User: The target is 7,8-dihydroneopterin aldolase from a Xanthomonadales bacterium.

Target sequence: MDTIFIRGYKIDAIIGIYSHEKKNKQPLIFNIEISYDTTQACDSDSIEHTVDYHQICNEIYDYVSQSSFNLIEALANKVAQMILAHTIVKEVVIEILKPNALENADTAGIKIARKQNSRY

Starting nanobody, numbered sequentially along the chain: QVQLVESGGGLVQAGGSLRLSCAASGFTISGQSAWWYRQAPGKEREWVAAIIGAGGFIWYADSVKGRFTISRDNAKNTVYLQMNSLKPEDTAVYYCNVRVTLAGGGRLEYWGQGTQVTVSA

Folding the sequences together gives this model.
């Protein structure tokens, strides 16, 4: 099982519980790893058997830019669910960074992992 | 050539139901993201429901969650919005929107002309 990745994908969004966070979009940075079985893509050289990261990035942008979550982990979980709705995807790792969250740190963020076929 | 055509709007009493249809021609909606927006007089256009990508992830605005259902029939190249328990606040022009990712990463966005929904008290 191999991994396609997206690094540094920037989206301005409403996120957080404080009043100024609800009024103004803040920059978020997405690092995304998408794992799937590449056998058919490698054998066919066909876009029908691959993860289309252009499509996934556009989907994430459309969703996130219009969202207003309180918690960054709730946002991350929904983005993971959206990516896992693509049945070819077996596992996703999502890291969301809030570079402006802390005065004395470069960034704060959340990192989650989710798998297709989570039973029970 | 390329069109989105909404239908199914009309006048309905509060508590009633309507089903909106958005028929696409000139392109295939399978695998694309489809959205329903609405615009009431004097207000900004707002999204209410979406079915996103080939995976079909479904998302609703809080104001319609539990009352509206979005669905997609790829064989008929059509997106639907089932609206139940309608309220006077749901009165608006409803617009269908489809977002297409092209090969090579290009992007196109299509809008229908809208269909009026009026909910009387």

Reply: All structures and binding changes here are computed predictions, unconfirmed by measurement.

User: The first round makes G53Y, F57Y and G104P in the binder. Is binding up, down or flat?

Reply: Predicted binding is sharply down, and the starting design stays. Originally, F57 in CDR2 rests against target Y63, Q81 and M82, while both glycines only graze the target. The variant has no reliable bound position. Replacing flexible glycines may crowd or strain the loops, but no single substitution can be blamed.

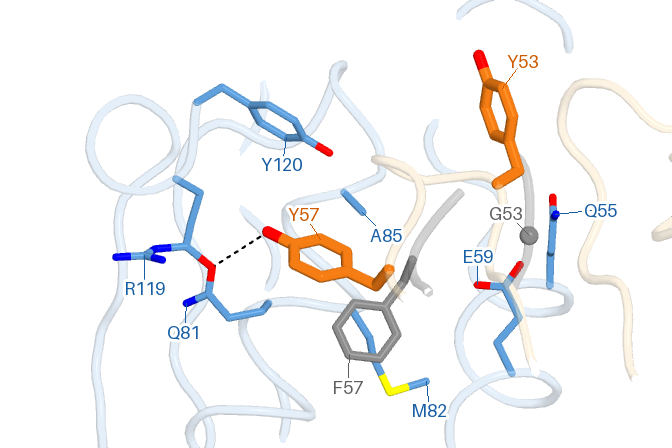
Binder F57Y and G53Y near target Q55, E59, Q81 and M82, with old side chains gray, new ones orange and target residues blue. The close-ups each come from a single predicted structure, whose polar contacts are dashed; only those that persist from model to model count as bonds in the text.

User: With R107K, does the binder become less sticky?

Reply: Yes, it is predicted to be less sticky, so arginine stays. In CDR3, R107 hydrogen-bonds to target N58 and forms a salt bridge with target D62. Lysine keeps only the packing against N58, suggesting that arginine's reach and branched hydrogen-bonding group matter beyond its charge.

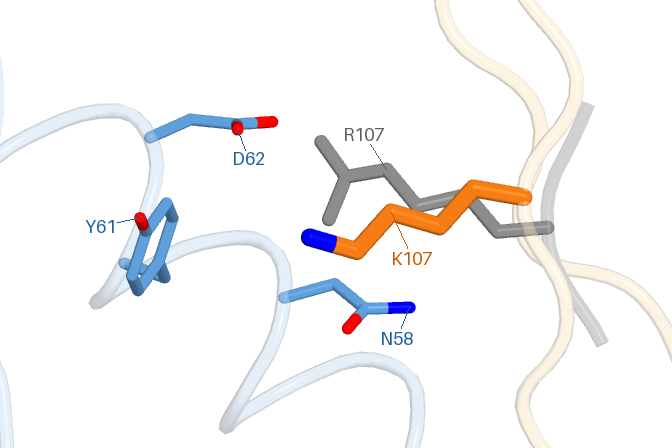
Binder R107K beside target N58, Y61 and D62.

User: Is a variant with W35S, W59Y and R107D worth synthesizing for tighter binding?

Reply: No, it is expected to bind far worse and is dropped. Binder W35 lies against target D62 and Q66, and binder W59 against target Y63, Q66 and S67. The variant cannot be placed with confidence. Plausibly it loses too much aromatic surface, while the new aspartate repels target D62.

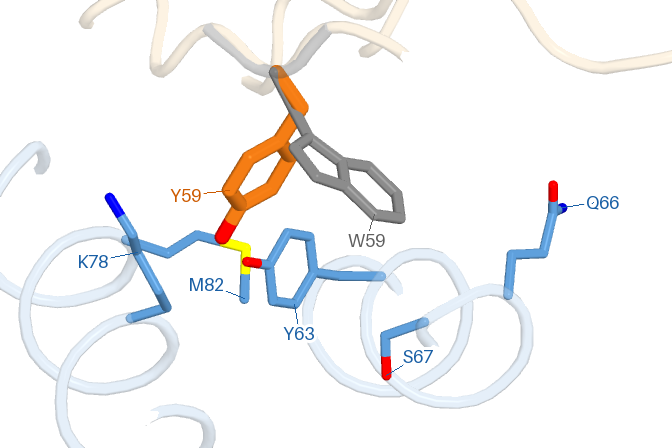
Binder W59Y, laid onto the earlier pose, near target Y63, Q66 and S67.

User: What is the expected affinity change for R99K with L108G?

Reply: A predicted increase, making this the best design so far. Binder K99 still touches target D62 but lacks arginine's salt bridge, and position 108 has no lasting contact either way. Binder G105 gains a backbone hydrogen bond to target N58 as binder R107 loses its own bond there and gains contact with target Y61. Binder T101 leaves target H54. CDR3 may settle more favorably, through either substitution or both.

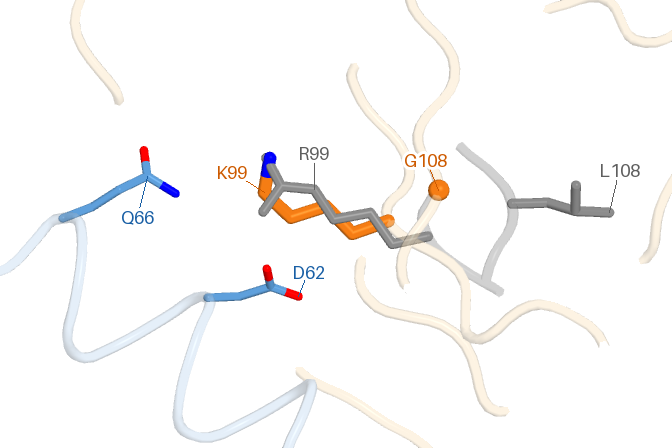
Binder R99K and L108G with target D62 and Q66.

User: Up, down or flat after adding I52V, F57P and G104R?

Reply: Far down in the prediction, so none is kept. Binder I52 contacts target E59, Y63 and M82, sharing the latter two with binder F57, while binder G104 skims target H54. No dependable pose emerges afterward. Shortening isoleucine and removing the aromatic ring may undermine this largely hydrophobic patch.

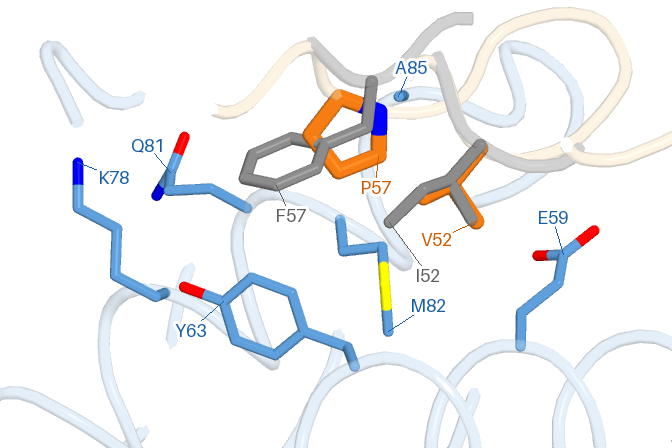
Binder F57P and I52V, laid onto the earlier pose, near target E59, Y63, Q81 and M82.

User: Do S33N and G53A make the binder less sticky?

Reply: Yes, much less sticky as modelled, and both are discarded. These positions only brush the target before and after. However, binder G31 loses its backbone hydrogen bond to target Q55, and binder I52 leaves target Y63 and M82, although binder A54 gains target H86. The added bulk may nudge neighboring residues out of place.

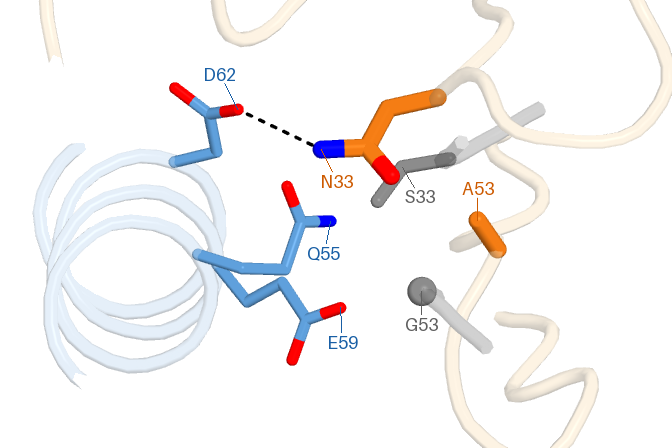
Binder S33N and G53A near target Q55, E59 and D62.

User: Is the combination of G31S, G55W and W59N worth making?

Reply: No, computed binding is far weaker, so it is set aside. Beforehand, binder G31 bonds to target Q55, binder G55 skirts target A85 and H86, and binder W59 covers target Y63, Q66 and S67. The variant's placement is too uncertain to read contacts from. Crowding at binder position 55 or lost packing at 59 could contribute.

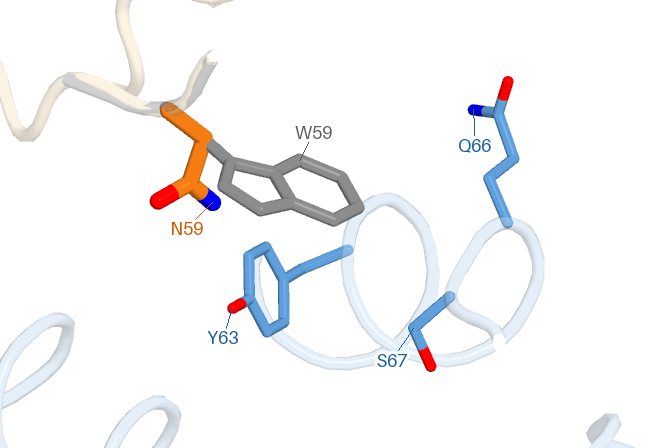
Binder W59N, laid onto the earlier pose, beside target Y63, Q66 and S67.

User: What affinity change is expected from G104V?

Reply: A decrease is expected, so glycine stays. Valine gives up a faint contact with target H54, and binder G105 loses its backbone bond to target N58. Extra packing by binder W47 and T101 apparently fails to compensate. Glycine may allow a CDR3 turn that branched valine resists.

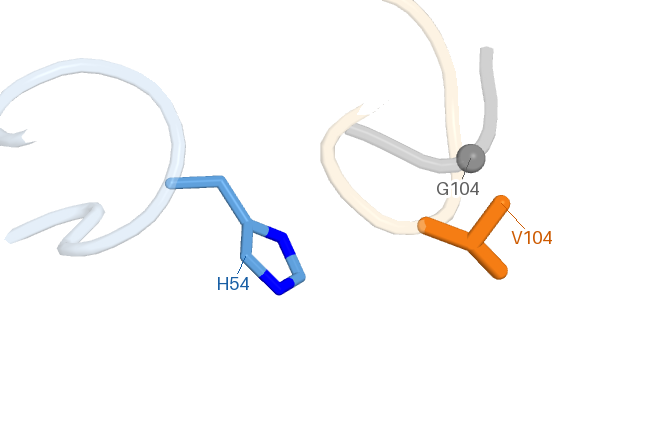
Binder G104V near target H54.

User: Is binding up, down or flat with I52S and G53Y?

Reply: Down, by prediction, and neither is retained. Binder Y53 turns a marginal position into one that contacts target Q55, I56, E59 and H86, hydrogen-bonding to the last two. But serine surrenders isoleucine's packing on target E59, Y63 and M82, and the surrounding aromatic contacts rearrange. Those losses may outweigh the gains.

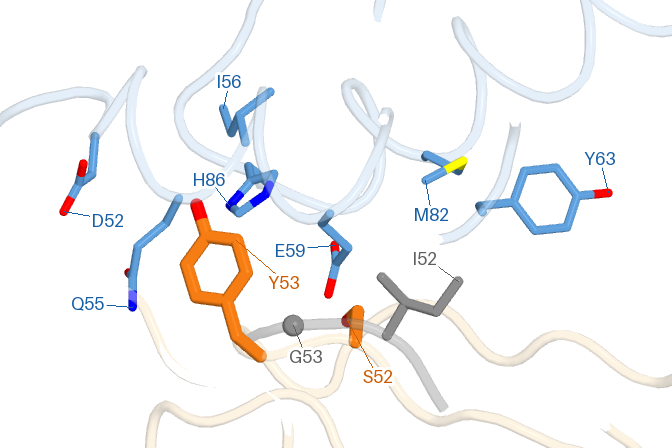
Binder G53Y and I52S among target Q55, I56, E59, Y63, M82 and H86.

User: Does R107N make the binder less sticky?

Reply: Yes, modelled binding weakens, and arginine again stays. Binder R107 lies against target N58 and Y61 and pairs with target D62. Asparagine holds no stable contact, and the binder sits differently. A short, neutral side chain probably cannot replace that anchor.

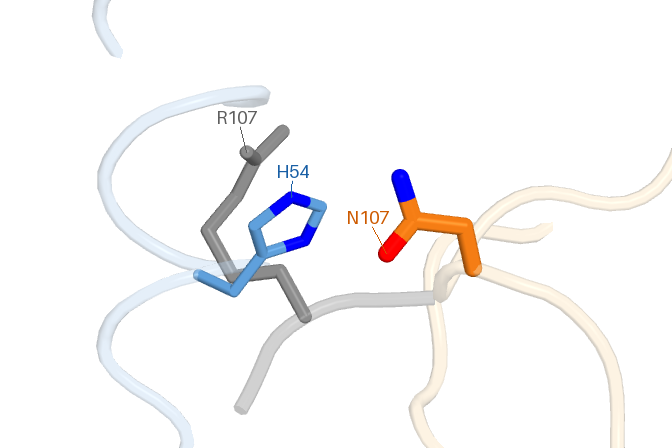
Binder R107N near target H54, with the old binder laid onto the new pose.

User: Would K99R, A103P and G108E be worth synthesizing together?

Reply: No, they are predicted to bind worse and are not adopted. Binder R99 regains its salt bridge to target D62, while positions 103 and 108 still make no lasting contact. Binder Y37 and G105 lose hydrogen bonds to target Q66 and N58, respectively, and binder R107 leaves target Y61. The restored bridge seems insufficient to offset this.

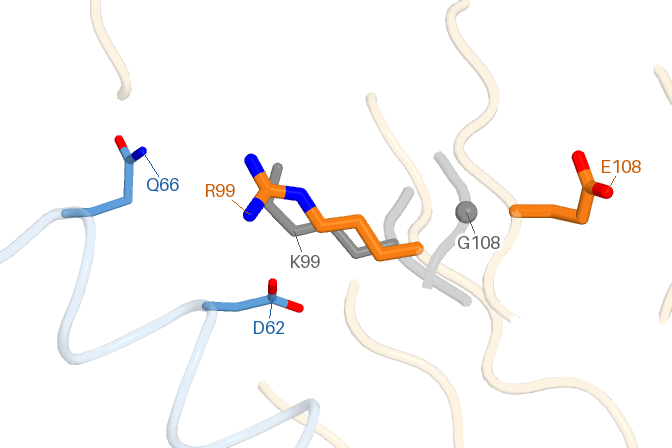
Binder K99R and G108E with target D62 and Q66.

User: How is affinity expected to change with A54P, W59L and A103P?

Reply: It is expected to increase, and all three join the best design so far. Binder P54 settles against target A85 and H86, where alanine hardly reached. Binder L59 keeps target Y63 and Q66 but gives up S67, and binder P103 has no steady partner. Elsewhere, binder W47, I52 and F57 gain target Q66, D62 and K78, respectively, while binder Y37, I52 and K99 each lose a contact. The prolines may stiffen their loops usefully, but the credit cannot be divided.

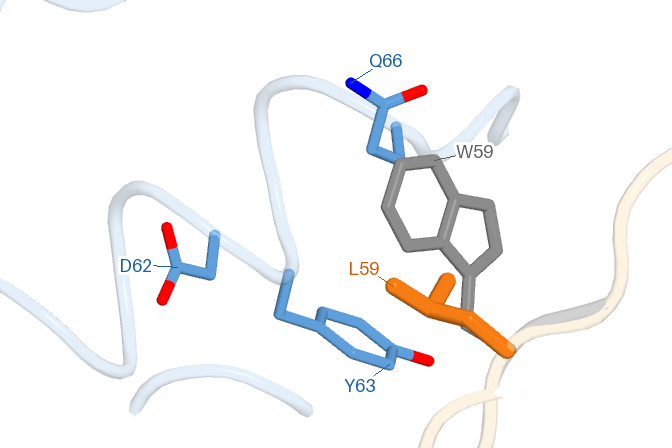
Binder W59L near target D62, Y63 and Q66, with the old binder laid onto the new pose.

User: Up, down or flat after F57Y and K99I?

Reply: Steeply down, as computed, so both are left behind. Binder F57 sits among target Y63, K78, Q81 and M82, and binder K99 just reaches target D62. The variant finds no convincing pose. An awkwardly buried hydroxyl or the loss of positive charge near D62 could be responsible.

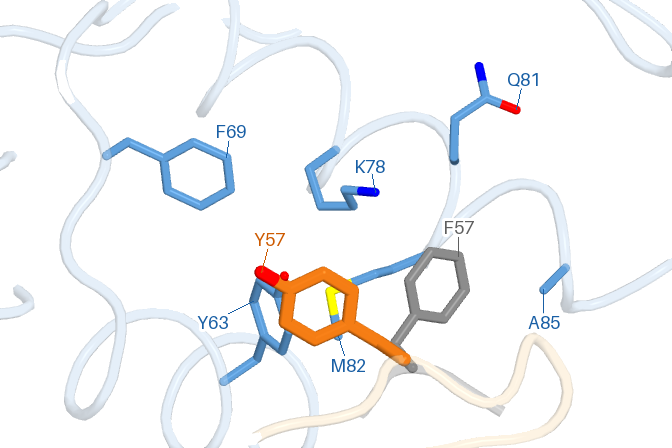
Binder F57Y, laid onto the earlier pose, among target Y63, K78, Q81 and M82.

User: With G31Q, is the binder less sticky?

Reply: No, it is predicted to be about equally sticky, and glycine is retained. This CDR1 position bonds to target Q55 through the backbone, which glutamine preserves, so the side chain may matter little here. Binder T101 also gains contact with Q55, without evident benefit.

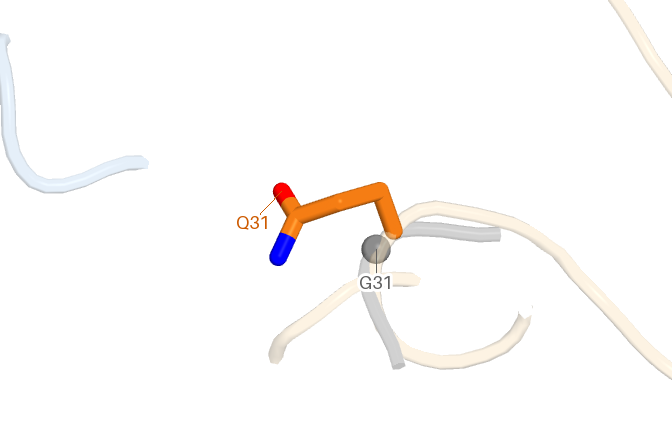
Binder G31Q, with no target residue close enough to be drawn.

User: Is G31I with L59F worth making for tighter binding?

Reply: No, predicted binding is much worse, and the pair is dropped. Binder I31 loses the bond to target Q55, and binder F59 keeps target Y63 but not Q66. Binder I52 and F57 also shed contacts, though binder K99 regains target D62. Isoleucine's branching near the backbone may disturb CDR1, or the new ring may displace its neighbors.

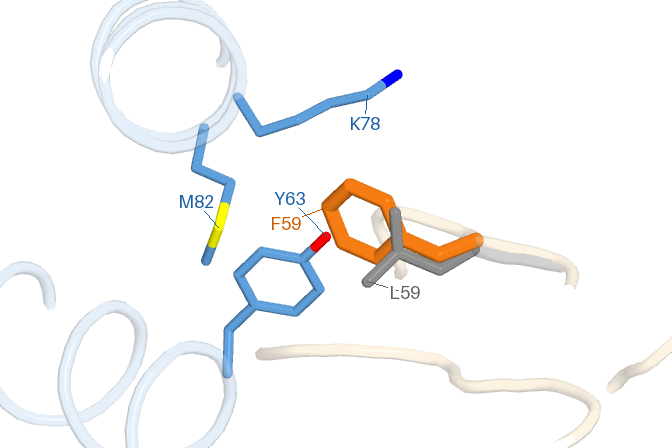
Binder L59F near target Y63, K78 and M82, with the old binder laid onto the new pose.

User: What is the expected affinity change for W35K, P54Y and R107H?

Reply: A computed decrease, so none carries forward. Binder K35 and K99 both form salt bridges to target D62, and binder Y54 keeps proline's partners. Binder H107 trades target N58 and D62 for D52 and H54, while binder T101's hydrogen bond moves from target N58 to Q55. Extra charge pairing apparently does not replace the original arrangement.

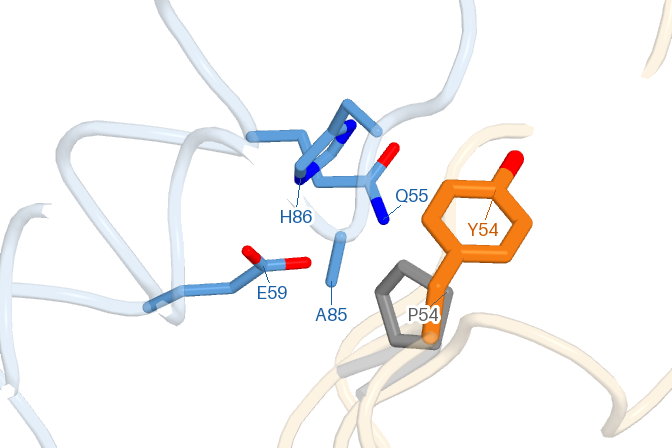
Binder P54Y near target Q55, E59, A85 and H86.

User: Does binding go up, down or stay flat with S33D, G53N and R107V?

Reply: It goes far down in the prediction, and the set is rejected. The pose changes: binder positions 33 and 53, formerly grazing target E59, now bond to target K78, with 53 also bonding to target Y63. Binder V107 meets target Q81 instead of N58 and D62. Losing the arginine anchor may permit this shift.

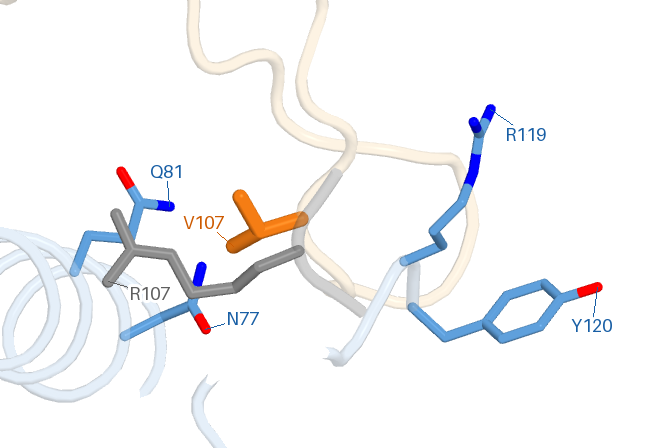
Binder R107V near target N77 and Q81, with the old binder laid onto the new pose.

User: Does V100F leave the binder less sticky?

Reply: No, it is predicted to be stickier, and the substitution is kept. Neither side chain holds a target contact, so direct contacts do not explain the gain. Binder W35 gains target Y63, and binder Y37 packs against and hydrogen-bonds to target Q66. Meanwhile, binder I52 leaves target D62 and Y63, and binder F57 also leaves Y63. Phenylalanine may act indirectly by reshaping the binder.

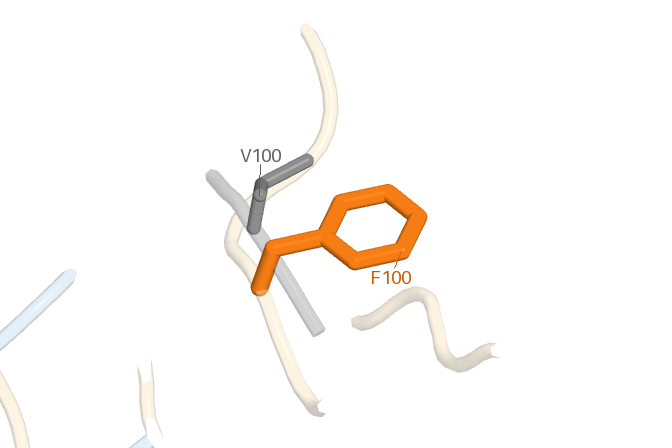
Binder V100F, with no target residue near enough to be drawn.

User: Which design is best overall, and what does this target want?

Reply: The best carries A54P, W59L, R99K, V100F, A103P and L108G. It is predicted to bind far better than the start, with a confidently modelled interface.

Its sequence: QVQLVESGGGLVQAGGSLRLSCAASGFTISGQSAWWYRQAPGKEREWVAAIIGPGGFILYADSVKGRFTISRDNAKNTVYLQMNSLKPEDTAVYYCNVKFTLPGGGRGEYWGQGTQVTVSA

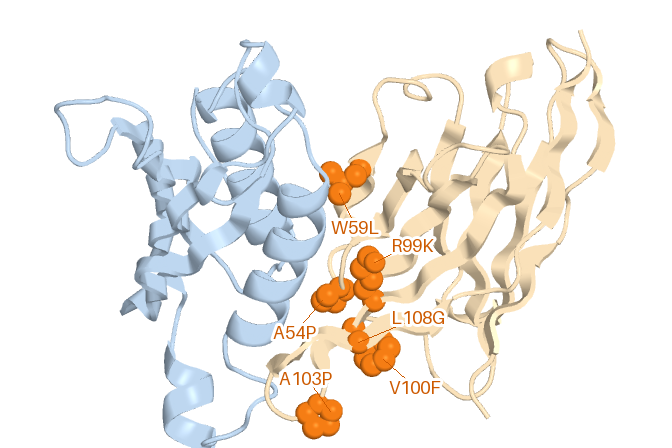
The whole final complex, with the target pale blue, the binder pale orange and side chains that differ from the start as orange spheres.

The predictions favor arginine at binder position 107, pairing with target D62 and lying against target N58 and Y61; lysine and asparagine each fall short. Target N58 also takes hydrogen bonds from binder T101 and the backbones of G105 and G106, in a loop that prefers glycine to valine at 104. Binder position 31 supplies a backbone bond to target Q55 with either glycine or glutamine.

They also favor aromatic and aliphatic packing along the target's helices. Binder W35 and the framework residues Y37 and W47 together cover target D62, Y63 and Q66. Binder I52, F57 and L59 cover target E59, Y63, K78, Q81, M82 and A85, while binder P54 meets target H86. Phenylalanine at binder position 100 helps without a steady contact, whereas the other retained substitutions are supported only in groups.

The predictions argue most directly against replacing binder R107 or G104. Changing binder I52, G53 or F57 also looks risky, although that evidence comes entirely from combined substitutions. Avoid adding salt bridges or bulk at the expense of existing packing and backbone hydrogen bonds.